Scientist: The site on this bacterial nucleotidyltransferase poses a mixed chemical problem: exposed hydrophobic side chains lie beside a run of carboxylates. An antibody Fv has to cover the greasy part without stranding the charges.

The target sequence is MNLNEIKRVLREHKSRLERKYHVGTLGIFGSYVRDEQVEDSDLDILVDFTAPIGLFEFIDLEEELSGLLCTRVDLVSRSALKPYIGKRILSEVQLV

The starting Fv is VH: QVQLVQSGGGVVQPGRSLKLSCLASGYTFDDSIMNWVKQRPGRGLEWIGRINVKTGYIHYNQDFKDRFTISRDKSKNTLYLQMNSLRPEDTAVYYCARLEHESLGDWGQGTLVTVSS VL: DIQMTQSPSTLSASVGDRVTITCKASENLQFGPSWYQQKPGKAPKLLIYGTSNLYTGVPSRFSGSGSGTDFTLTISSLQPDDFATYYCGQAGNRSMTFGQGTKVEVK

Colleague: Every structure and binding outcome here is computed, and none is measured. Numbering runs sequentially along each chain, without an antibody scheme. The target's Leu55, Phe56, Phe58 and Ile59 form a helical hydrophobic patch, bordered by Asp60, Glu62 and Glu63, with Asp74 on a nearby strand.

Scientist: Relative to the starting design, is the VL N93V variant predicted to bind more tightly or more loosely?

Colleague: Neither; predicted affinity is about the same, so the edit is dropped. In CDR-L3, Asn93 rests against the target's Phe58 and hydrogen-bonds to its Leu75 backbone. Valine gives up that bond but touches Leu55 as well as Phe58, and VL Arg94 gains a salt bridge to the target's Glu62. The gains and the loss may cancel.

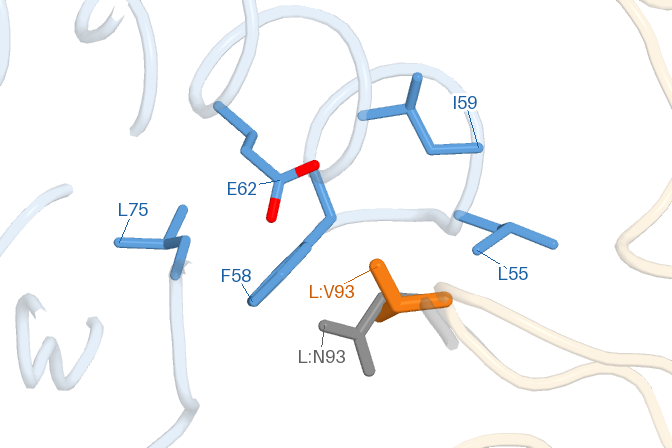
VL N93V near the target's Leu55, Phe58 and Leu75, with the old side chain gray, the new one orange and target residues blue. Dashes in these pictures mark polar contacts in a single prediction; the description keeps to bonds found in a majority of the models.

Scientist: Before VL R94H goes on the order sheet, does it help or hurt?

Colleague: Predicted binding suffers. Arg94, also in CDR-L3, forms a salt bridge with the target's Asp74, whereas the histidine variant cannot be placed reliably. Histidine is shorter and mostly uncharged, so it probably cannot replace that pairing. Arginine stays.

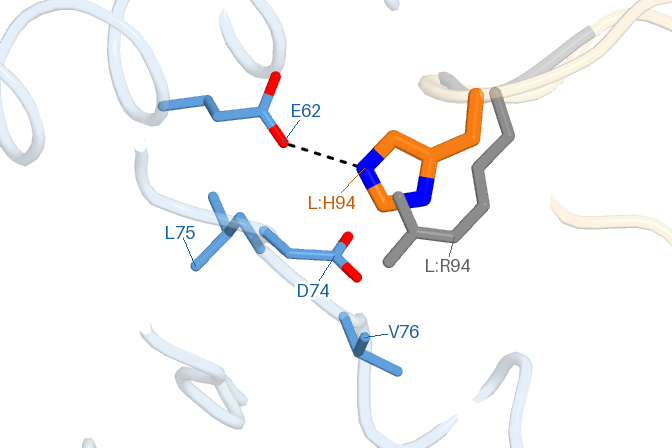
VL R94H with the target's Glu62, Asp74, Leu75 and Val76.

Scientist: Is the Fv a worse or a better binder after VL N93T?

Colleague: It is predicted to bind better, and becomes the best design so far. Threonine keeps the contact with the target's Phe58 and loses the hydrogen bond to Leu75, so that bond seems dispensable. The contacts do not explain why threonine helps when the similarly shaped valine does not.

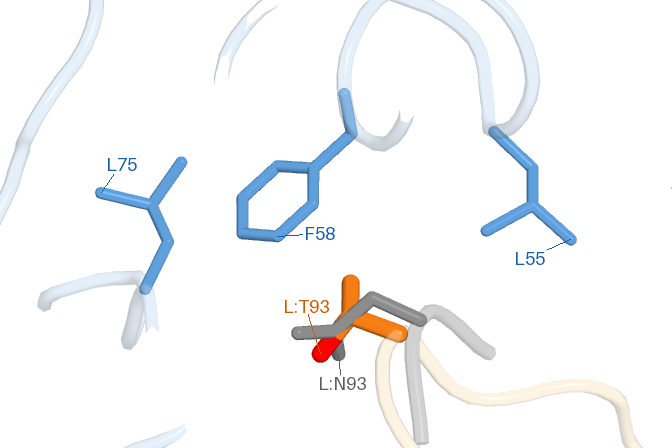
VL N93T beside the target's Leu55, Phe58 and Leu75.

Scientist: Summarise the binding consequence of VH L99R.

Colleague: Greatly reduced binding is predicted. Leu99 in CDR-H3 lies against the target's Leu55 and Phe56, and with arginine there is no dependable pose. A charge pressed into that hydrophobic patch would likely shed water without finding a partner. Leucine stays.

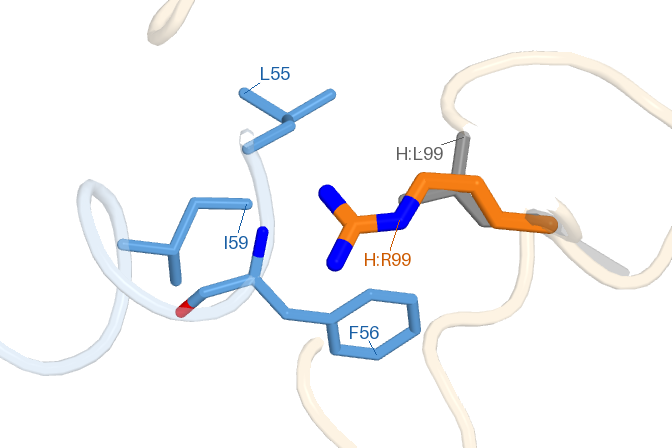
VH L99R, laid onto the earlier design's pose, with the target's Leu55, Phe56 and Ile59.

Scientist: Weaker or stronger with VL A91Y?

Colleague: Stronger in the prediction, so this is now the best design so far. Ala91 in CDR-L3 only grazes the target's Leu55, while tyrosine settles against it. The ring plausibly covers nonpolar surface that a methyl group leaves open.

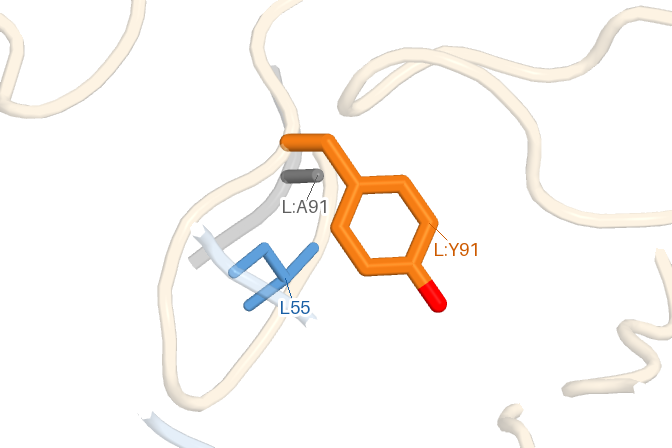
VL A91Y next to the target's Leu55.

Scientist: Against that design, is the VH R50K variant tighter or looser?

Colleague: Looser, as modelled, and it is set aside. Arg50 in CDR-H2 leans on the target's Ile59. Lysine merely brushes Ile59 and Leu55, although VL Thr93 picks up Leu55. Both side chains are positive, so arginine's advantage is probably its reach and its broad, flat end.

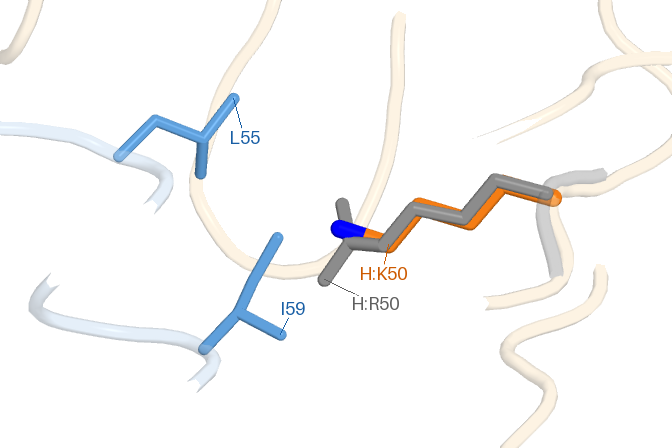
VH R50K with the target's Leu55 and Ile59.

Scientist: Before I order VH N52K, what should I expect for binding?

Colleague: A large predicted gain, making it the best design so far. Asn52 in CDR-H2 touches and hydrogen-bonds to the target's Glu63; lysine forms salt bridges with both Asp60 and Glu63. Nearby, VH Tyr57 trades its contacts with the target's Arg72 and Val73 backbone for packing against Ile59 and a hydrogen bond to Glu62. A flexible cation suits neighbouring carboxylates, though the tyrosine's new contacts may contribute.

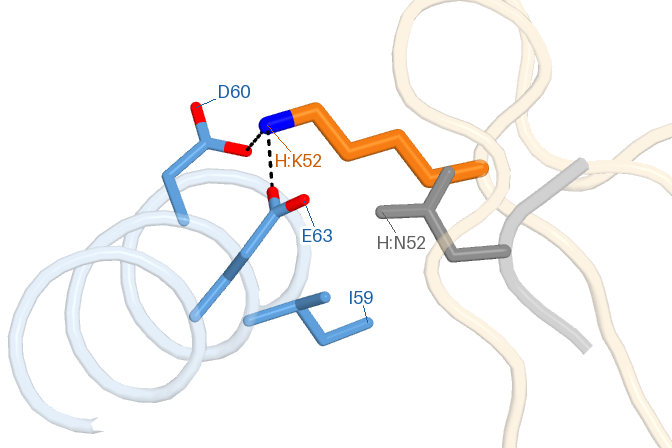
VH N52K among the target's Ile59, Asp60 and Glu63.

Scientist: Does VL Q30M leave a worse binder or a better one?

Colleague: Predicted binding is about the same, so glutamine stays. Gln30 in CDR-L1 skims the target's Phe58, Ser77 and Ala80, and methionine fits more closely against Phe58 and Ser77. That added packing brings no clear benefit here.

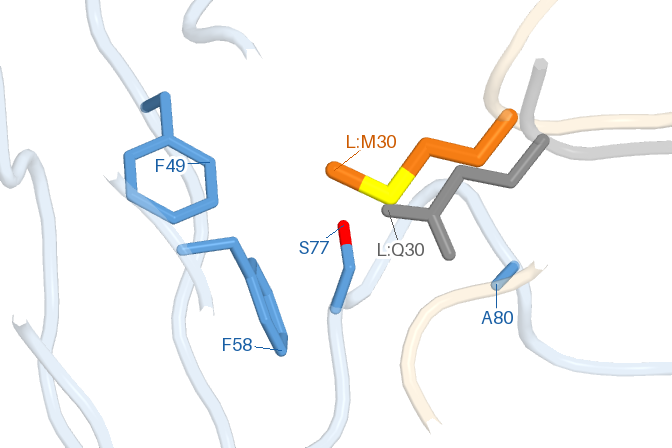
VL Q30M near the target's Phe58, Ser77 and Ala80.

Scientist: Sum up the effect of VH I33K/Y57D together with VL Y91T.

Colleague: Predicted binding falls sharply, and none of these edits is kept. Beforehand, Ile33 in CDR-H1 covers the target's Phe56 and Ile59, VH Tyr57 contacts Ile59, Glu62 and Glu63, and VL Tyr91 meets Leu55. The variant has no trustworthy pose. Lysine facing hydrophobic residues, aspartate facing glutamates and the loss of a ring at VL 91 are all plausible costs, but they cannot be separated.

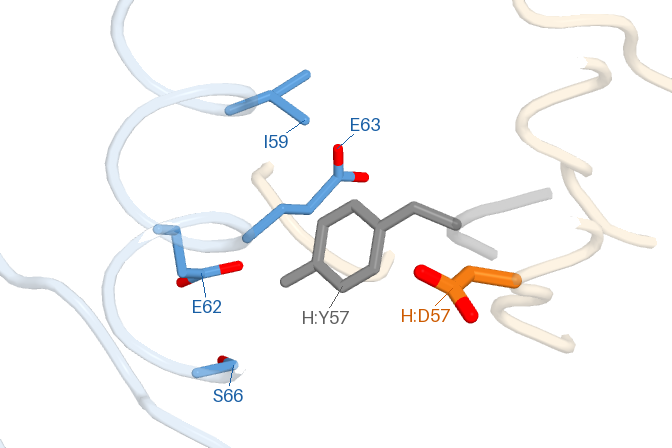
VH Y57D, one of the variant's edits, with the target's Ile59, Glu62, Glu63 and Ser66.

Scientist: Weaker or stronger with VH D30T plus VL Q30M/Y91A?

Colleague: Stronger, by prediction, and all three carry forward in the best design so far. VH position 30, in CDR-H1, has no lasting target contact as aspartate or threonine. VL Met30 again fits against the target's Phe58 and Ser77, while VL Ala91 goes back to grazing Leu55.

Scientist: Yet methionine alone changes little, and the tyrosine is an earlier gain.

Colleague: Yes, and the contacts do not resolve that. Removing a negative charge near an acidic site could help, or the edits may depend on one another. No single edit can take the credit.

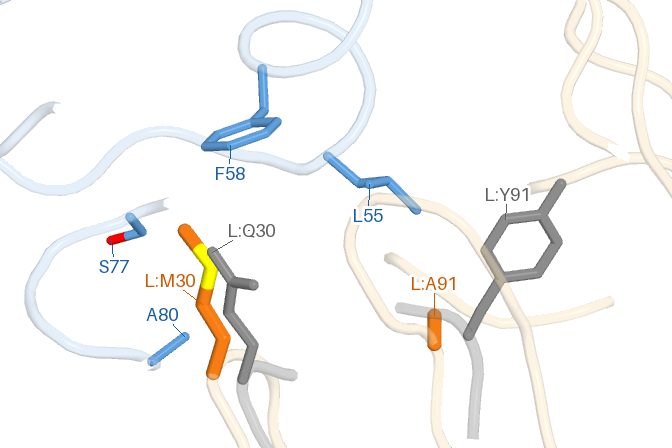
VL Q30M/Y91A with the target's Leu55, Phe58, Ser77 and Ala80.

Scientist: Compared with the best design so far, is the VH I33V/K52Y/T55K variant tighter or looser?

Colleague: Far looser in the model, so it is discarded. Ile33 sits against the target's Phe56, whereas valine only just reaches Ile59. Tyr52 replaces the salt bridges to Asp60 and Glu63 with a hydrogen bond to Asp60. Thr55 in CDR-H2 hydrogen-bonds to Glu63, but lysine there finds no stable partner. VH Arg50 and Tyr57 also leave the target's Ile59, and Tyr57 loses its bond to Glu62, though VH Glu102 gains contact with Gly54. Much of CDR-H2's hold seems to loosen, without showing which edit is responsible.

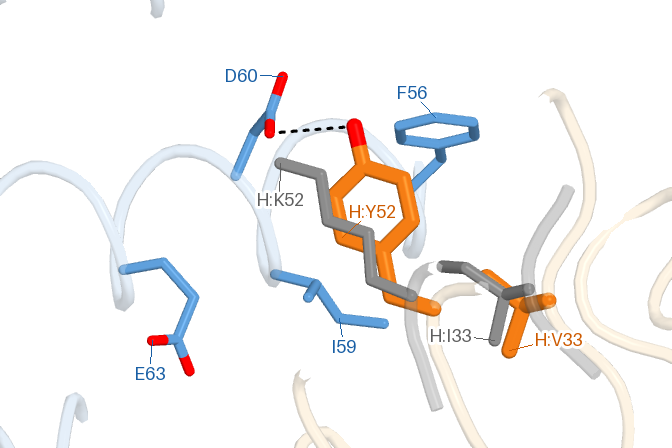
VH I33V/K52Y with the target's Phe56, Ile59, Asp60 and Glu63.

Scientist: Would VL F31S help or hurt if I put it on the order sheet?

Colleague: It is expected to hurt badly, so phenylalanine stays. Phe31 in CDR-L1 lies over the target's Gly54 and Leu55. Serine makes no persistent contact, and VL Met30 also loses the target's Phe58 and Ser77. The ring may both cover that surface and hold its neighbour in position.

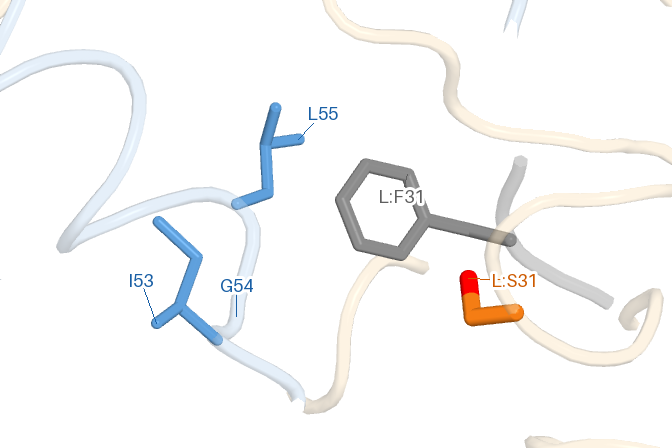
VL F31S beside the target's Ile53, Gly54 and Leu55.

Scientist: Is the Fv worse or better after VH K52Y alone?

Colleague: It is predicted to bind far worse, and lysine stays. Tyrosine rests against the target's Phe56 instead of pairing with Asp60 and Glu63, and VH Arg50 shifts from Ile59 to Leu55. With both asparagine and tyrosine well behind lysine, positive charge is probably what this position needs.

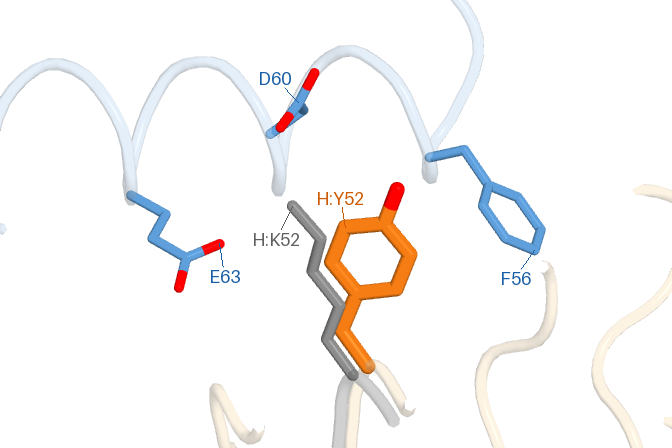
VH K52Y with the target's Phe56, Asp60 and Glu63.

Scientist: Summarise what VL F31H does to binding.

Colleague: It reduces predicted binding and is not kept. Histidine retains the contact with the target's Leu55 and hydrogen-bonds to the Ile53 backbone, but loses Gly54. The penalty is smaller than serine's, suggesting that a ring helps and that a larger, nonpolar one suits this surface better.

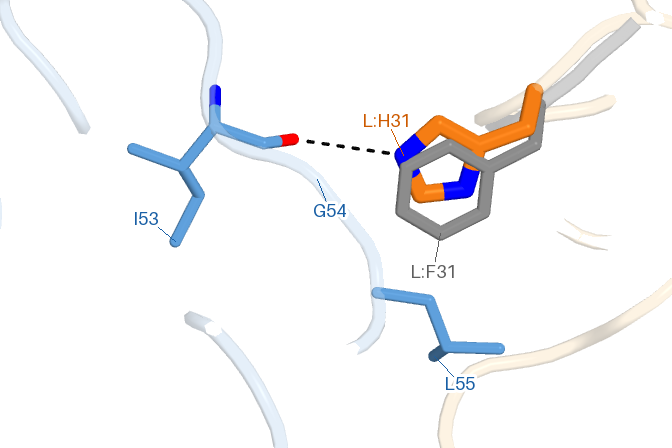
VL F31H beside the target's Ile53, Gly54 and Leu55.

Scientist: Weaker or stronger with VH D31P?

Colleague: Neither, in the prediction, so aspartate stays. Both residues at this CDR-H1 position scarcely reach the target's Phe56, and a new contact between VH Arg50 and Leu55 makes no evident difference. Removing a negative charge is apparently no guarantee of improvement.

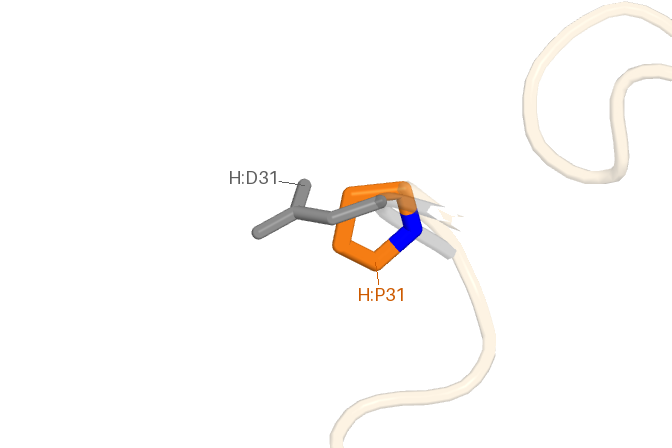
VH D31P, with no target residue close enough to be drawn.

Scientist: Is the variant with VH Y57F and VL T93S/S95P tighter or looser than the best design so far?

Colleague: Looser, as computed, so these edits are dropped. Phe57 keeps tyrosine's packing against the target's Ile59, Glu62 and Glu63, but lacks the hydroxyl that bonds to Glu62. Ser93 loses threonine's contact with Phe58, and neither serine nor proline at VL 95 engages the target steadily. VL Arg94 also stops packing against Asp74. The missing hydroxyl, the missing methyl or a stiffer CDR-L3 could each contribute.

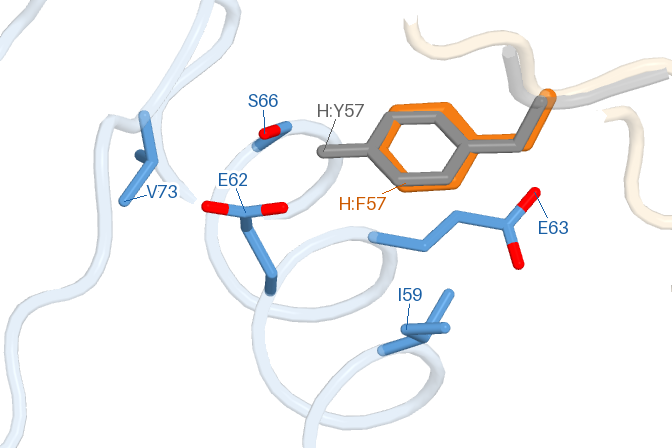
VH Y57F, one of the variant's edits, near the target's Ile59, Glu62, Glu63 and Ser66.

Scientist: Which design comes out best overall?

Colleague: The one carrying VH D30T/N52K and VL Q30M/N93T, with VL 91 back at alanine. It is predicted to bind far better than the start, with a confidently modelled interface.

Its sequence is VH: QVQLVQSGGGVVQPGRSLKLSCLASGYTFTDSIMNWVKQRPGRGLEWIGRIKVKTGYIHYNQDFKDRFTISRDKSKNTLYLQMNSLRPEDTAVYYCARLEHESLGDWGQGTLVTVSS VL: DIQMTQSPSTLSASVGDRVTITCKASENLMFGPSWYQQKPGKAPKLLIYGTSNLYTGVPSRFSGSGSGTDFTLTISSLQPDDFATYYCGQAGTRSMTFGQGTKVEVK

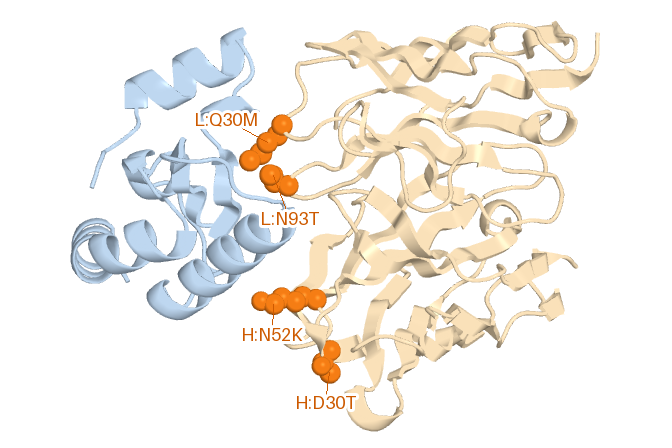
The final complex, with the target pale blue, the Fv pale orange and side chains that differ from the start as orange spheres.

Scientist: What does this target want from a binder?

Colleague: The predictions favor nonpolar cover over its hydrophobic patch: VH Leu99 on Leu55 and Phe56, VH Ile33 on Phe56, and VL Phe31 on Gly54 and Leu55. VL Thr93 and Met30 meet Phe58, and VH Arg50 supplies a broad side chain against Ile59.

Around that patch, they favor cations and hydrogen-bond donors that reach the target's carboxylates. VH Lys52, the largest gain from one edit, pairs with Asp60 and Glu63, and VL Arg94 with Glu62 and Asp74. VH Thr55 bonds to Glu63, and VH Tyr57 and His59 to Glu62.

They argue against putting a charge at VH 99, making VL 31 smaller or more polar, removing the cation at VH 52 or VL 94, and treating lysine as equivalent to arginine at VH 50. An extra contact alone does not ensure better predicted binding.